User: The target is a LuxR family transcriptional regulator from Enterobacteriaceae, possibly just one domain of it.

Target sequence: MTVSQTFMVITYDTFLRQSIYVLMKEIRCENRTCFIDVDSFSSLSELRDTLYHISKDDNVRTIFISRGLWISQVILSEFDLSMYDDLNKWQYLISIAKLNSVHNVIERIEFFKDLKGMSQHEVKTIQSLKLSGNIILAAKKSGVSYKNFLRRTHALARRYNLKNTASLHFFIHKFNK

Starting binder sequence: MKKIIFPYKLSYSLVKFQAYFYAERLKLNNGEKVKVKIINDNEVAVYLKTKDGEEYEYIFKKE

Model: Nothing here is measured in a lab: every structure and every outcome is a computer prediction.

User: The starting binder is the first template. Its V36, on a strand, rests against the target's F15. What does V36Y do?

Model: The mutant is a much poorer predicted binder, with no reliable placement on the target. Tyrosine is far larger than valine, and there is probably no room for its ring beside target F15.

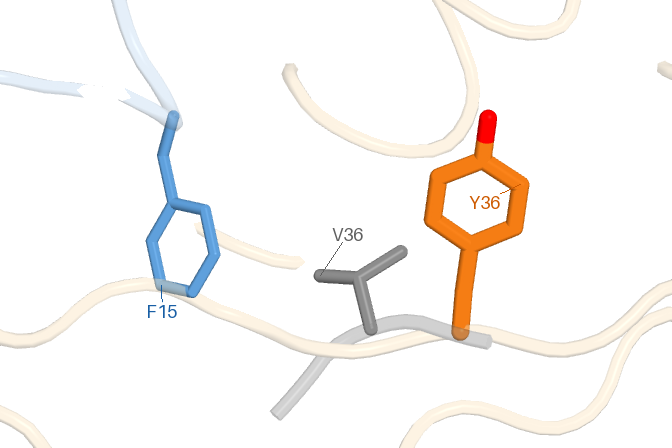
V36Y near target F15, overlaid on the template's pose, with the old side chain gray, the new one orange and target residues blue. Here and below, any dashes link polar atoms that lie close in one sampled model; the text goes by what most predictions agree on, which may be fewer bonds.

User: Next come L14V and K27I, both in the binder's first helix. L14 touches target E26 and L87, while K27 forms a salt bridge with target D13 and lies against F15.

Model: Together they are predicted to be strongly deleterious, and the bound arrangement becomes uncertain. Isoleucine cannot make the salt bridge, valine has less reach than leucine, and both branch at the beta carbon, which helices tend to dislike. Either mutation could be responsible.

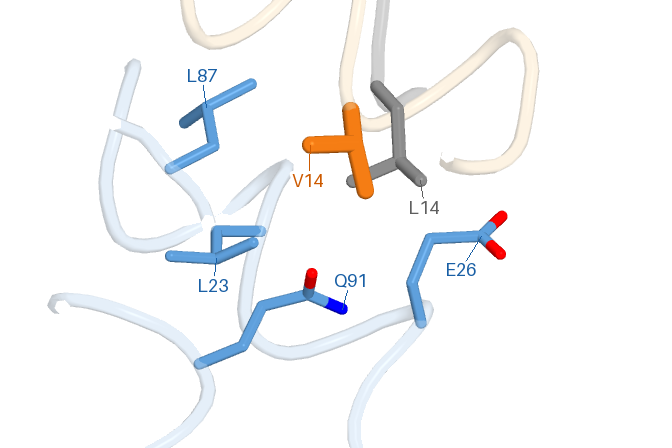
L14V with target L23, E26, L87 and Q91.

User: What about L14I with V36A? In the template, L14 meets target E26 and L87, and V36 meets target F15.

Model: This is a far poorer predicted binder. I14 keeps both partners, but A36 only grazes F15. Binder Y20 trades target F15 for V22, and binder F21 gains a backbone hydrogen bond with target S19. Thinner packing around F15 is a plausible cause, though isoleucine's shape may also matter.

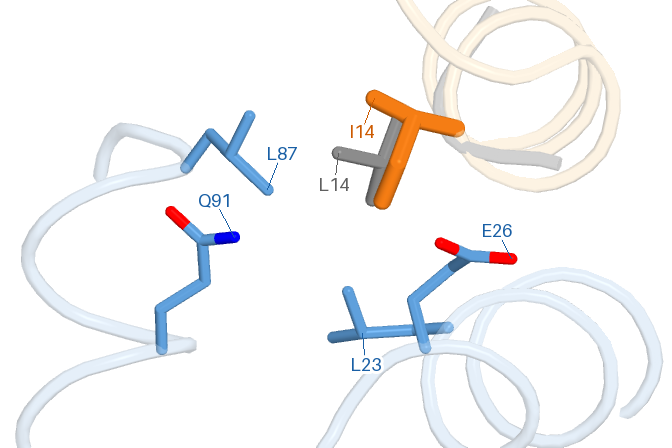
L14I with target L23, E26, L87 and Q91.

User: In the same helix, A23 touches target F15 and R25 lies on target Y84. How do A23L and R25W fare?

Model: The pair is predicted to be highly deleterious, leaving no dependable model of the complex. Leucine may crowd F15 where a methyl group fits, or the rigid tryptophan may sit badly by Y84. This mutant cannot separate the two.

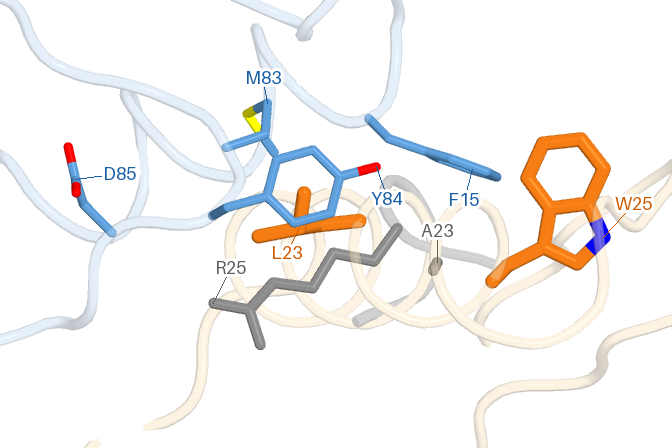
R25W and A23L overlaid on the template's pose, with target F15, M83, Y84 and D85.

User: Binder K16 touches target V22, close to the like-charged K25, and binder F21 contacts target M83, D85 and W90. What happens with K16F and F21L?

Model: The result is a much poorer predicted binder. F16 lies against target S19 and V22, while L21 keeps only W90. Binder S13 gains a hydrogen bond to target E26, and binder L28 loses target L69. The bulky ring at 16 may shift the helix enough to loosen contacts farther along, but neither mutation is tested alone here.

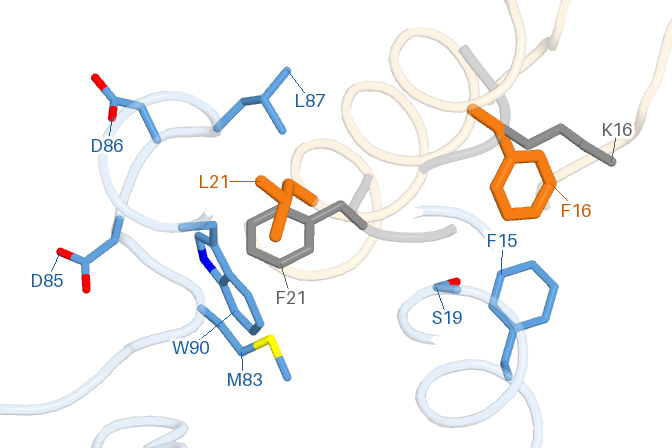
F21L and K16F with nearby target residues, including S19, M83, D85 and W90.

User: Now F17R and E24H. Binder F17 sits among target S19, L23, L87 and W90. Binder E24 pairs with target R67, touches M83 and lies near the like-charged D13.

Model: They are predicted to be severely deleterious, and no trustworthy binding position emerges. Putting arginine's charge in a largely hydrophobic pocket is the likelier problem, although a contribution from histidine at 24 cannot be excluded.

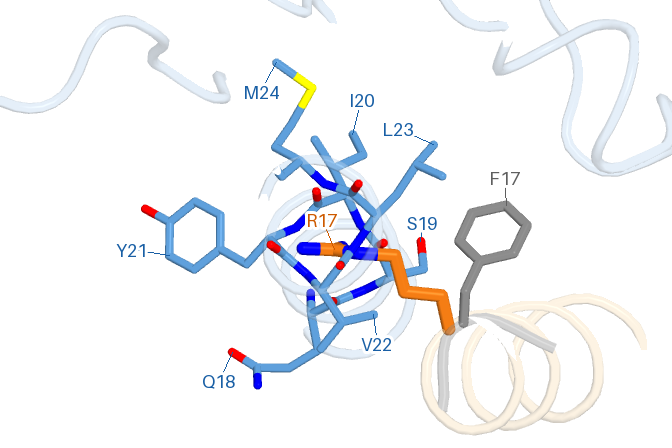
F17R overlaid on the template's pose, with target residues including S19, V22 and L23.

User: And F17H alone, in that pocket of target S19, L23, L87 and W90?

Model: It too is a far poorer predicted binder, without a convincing docked structure. This time position 17 is isolated. Histidine is aromatic but smaller and more polar than phenylalanine, so the pocket seems to need a large nonpolar ring.

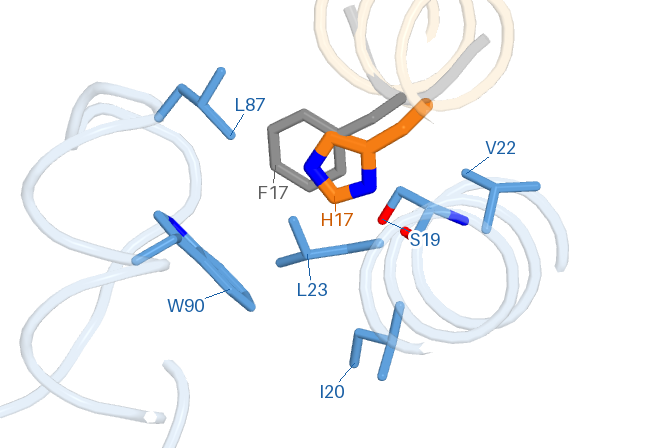
F17H overlaid on the template's pose, with target residues including S19, L23, L87 and W90.

User: What about F21L with K27R? Binder F21 contacts target M83, D85 and W90, and K27 pairs with target D13 while touching F15.

Model: This mutant is a better predicted binder and becomes the template. L21 nestles against target S19, M83 and W90, and R27 keeps both the D13 salt bridge and the F15 contact. Binder L10 now reaches target L87, and binder Y20 reaches target V22. Leucine may let the helix settle more closely, and arginine offers aspartate more hydrogen-bonding options, but the credit belongs to the pair. Since F21L is acceptable here, K16F looks the more suspect in the earlier combination.

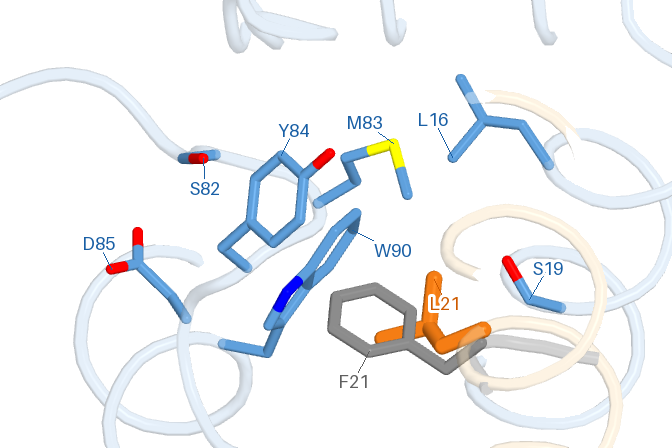
F21L with target residues including S19, M83, D85 and W90.

User: On this new template, binder A23 still touches target F15. What does A23T do?

Model: It is predicted to be strongly deleterious, and the binder has no well-defined position on the target. Even threonine's modest extra bulk seems too much beside F15, and its polar, branched side chain also suits a helix less well than alanine.

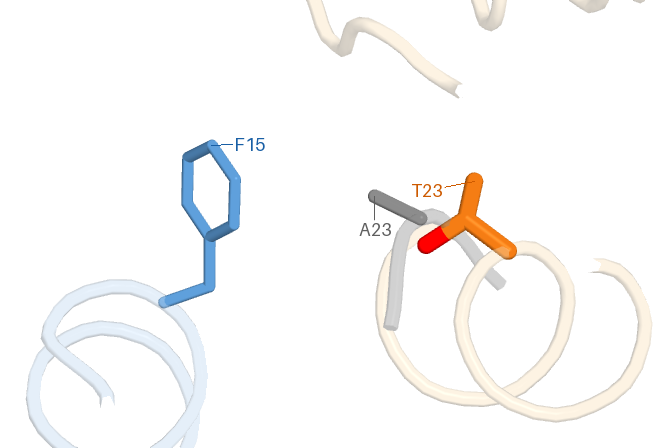
A23T beside target F15.

User: Binder S11, in a loop, hydrogen-bonds to target E26. Suppose S11R is combined with A23F, at the contact with target F15.

Model: That gives a much poorer predicted binder, again with an uncertain placement. Arginine could in principle pair with E26, so its role is unclear. Phenylalanine, like leucine and threonine, enlarges position 23, which fits the idea of a tight space there.

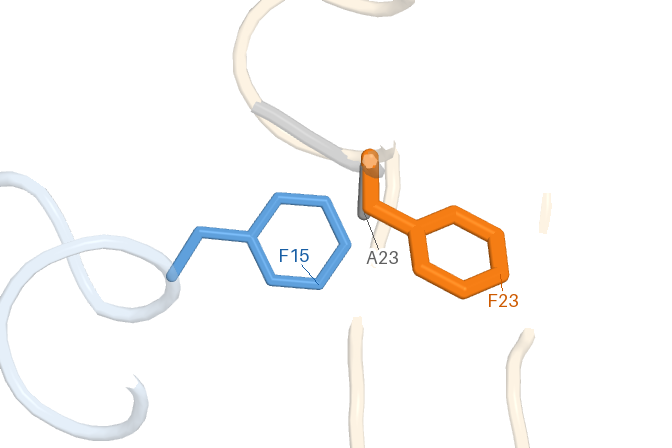
A23F beside target F15.

User: Next are F17L and R27K. Binder F17 fills the pocket of target S19, L23, L87 and W90, and R27 contacts target D13 and F15.

Model: The combination is predicted to be highly deleterious and yields no credible complex. Lysine at 27 makes the same contacts in the starting binder, so suspicion falls mainly on F17L. Leucine is hydrophobic but probably cannot fill the pocket as the flat ring does.

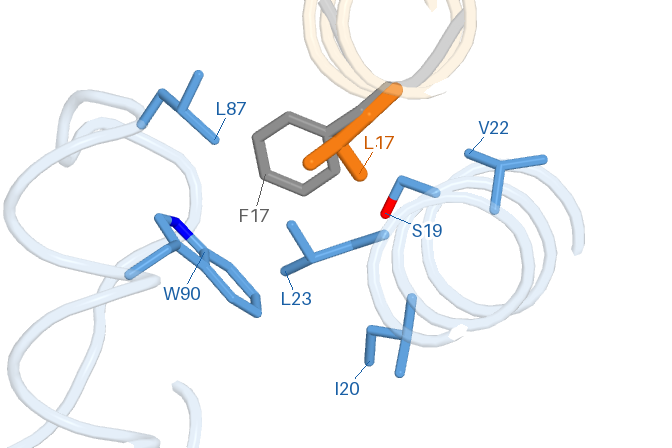
F17L overlaid on the template's pose, with target residues including S19, L23, L87 and W90.

User: Binder R25 now hydrogen-bonds to the backbone of target M83 and D85 and lies on Y84, while binder N29 hydrogen-bonds to Y84. What do R25F and N29M do?

Model: They make a far poorer predicted binder. F25 keeps only the packing on Y84, M29 has no consistent partner, and binder R27 ends up near the like-charged target R67. Two hydrophobic side chains may suit this polar edge badly, but the lost hydrogen bonds need not be the cause, and neither mutation is isolated.

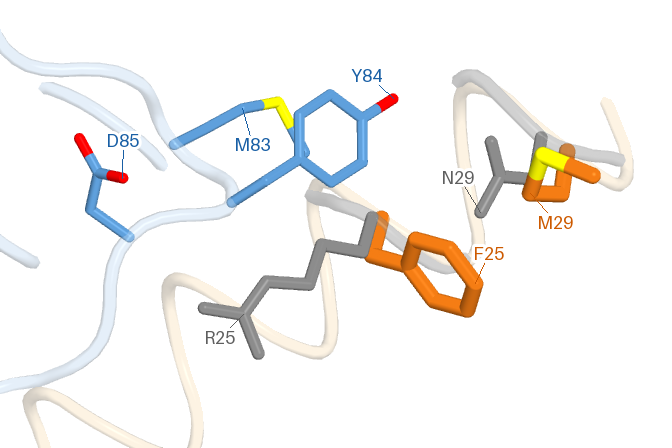
R25F and N29M with target M83, Y84 and D85.

User: Binder S13, in the first helix, touches target E26. How does S13T fare?

Model: It is predicted to be deleterious. T13 touches target V22 as well as E26, but binder K16 loses V22 and binder Y20 loses target F15. The branched side chain may nudge the helix, gaining one contact at the expense of others.

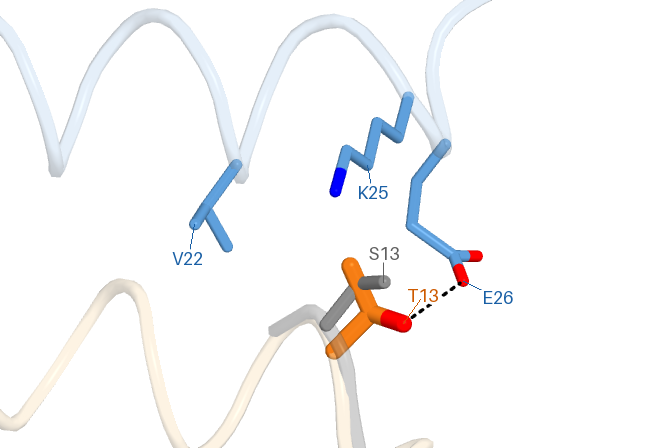
S13T with target V22, K25 and E26.

User: What about E24A? Binder E24 has a salt bridge with target R67, touches F15 and M83, and sits near D13.

Model: This mutation is predicted to be beneficial, and it is carried into the template. A24 touches only F15, while binder R27 gains a hydrogen bond to target T14. Removing a negative charge near D13 apparently outweighs losing the salt bridge, and alanine also favors the helix.

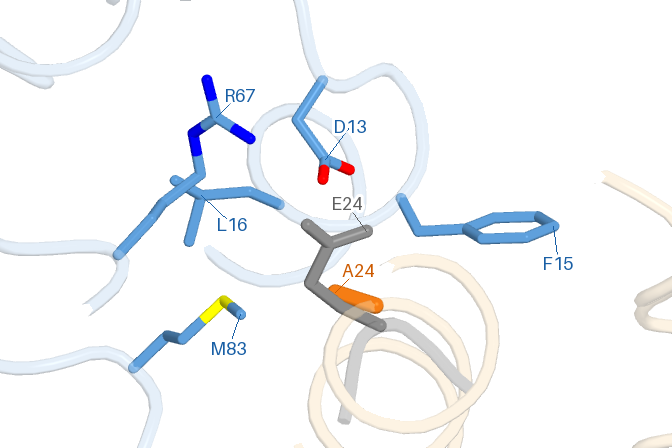
E24A with target D13, F15, L16, R67 and M83.

User: In this template, binder S13 touches target E26 and binder N29 only brushes target Y84. What happens with S13Q and N29Q?

Model: The pair is predicted to be neutral, so the template stays. Q13 contacts target K25 and E26, and Q29 is as marginal as the asparagine. Both positions seem to accept a longer polar side chain, suggesting that threonine's problem at 13 is shape more than size.

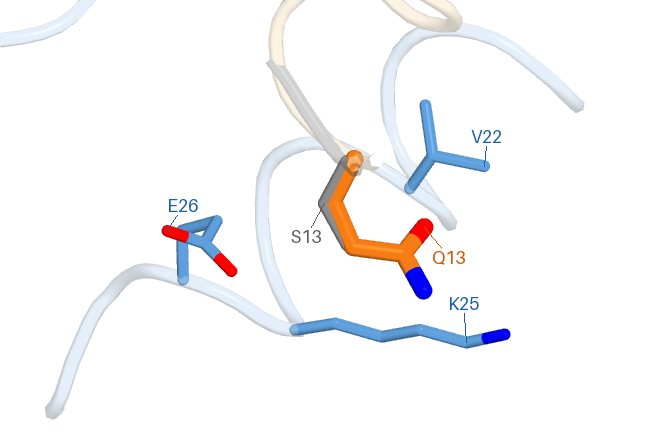
S13Q with target V22, K25 and E26.

User: Binder R25 packs against target M83 and Y84 and hydrogen-bonds to the backbone of M83 and D85. What does R25E do?

Model: The charge reversal is predicted to be about neutral, and the template is unchanged. E25 retains only the contact with Y84. Arginine's hydrogen bonds therefore appear dispensable, perhaps because water can replace them at this edge.

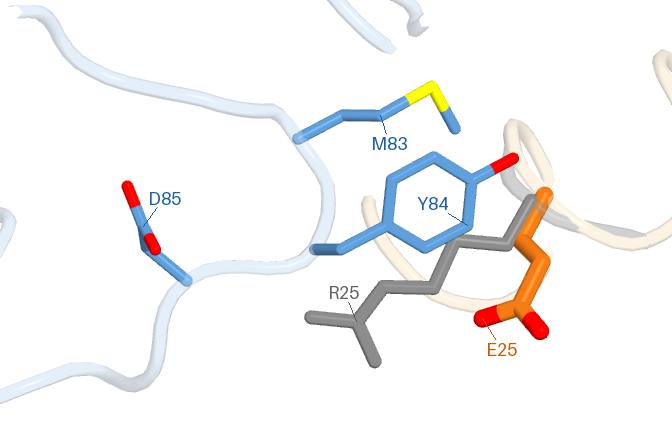
R25E with target M83, Y84 and D85.

User: Which design is best overall, and what does this target want from a binder?

Model: The best carries F21L, E24A and K27R. It is a far better predicted binder than the starting design, with a confidently modelled interface.

Final binder sequence: MKKIIFPYKLSYSLVKFQAYLYAARLRLNNGEKVKVKIINDNEVAVYLKTKDGEEYEYIFKKE

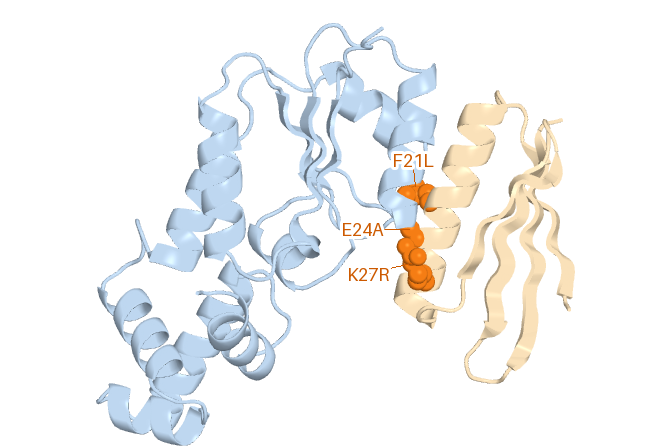
The final complex, with the target pale blue, the binder pale orange and the side chains that differ from the start as orange spheres.

The predictions favor a binder helix that covers two hydrophobic areas. At the first, binder F17 fills the pocket lined by target L23, L87 and W90, flanked by binder L14 and L21. Phenylalanine is preferred at 17, and every mutant that replaces it or L14 fares badly, though only F17H is tested alone.

The second is target F15, surrounded by binder Y20, A23, A24, R27, V34 and V36. Here the predictions favor close fit: alanine at 23 and 24, and valine at 36 over a large ring. Next door, target D13 is best served by a positive side chain at 27, arginine in the best design, and no negative charge at 24.

At the edges, binder positions 13, 25 and 29 tolerate some polar alternatives. The predictions argue against threonine at 13 and, less certainly because those mutations come in pairs, against aromatic rings at 16 and 25.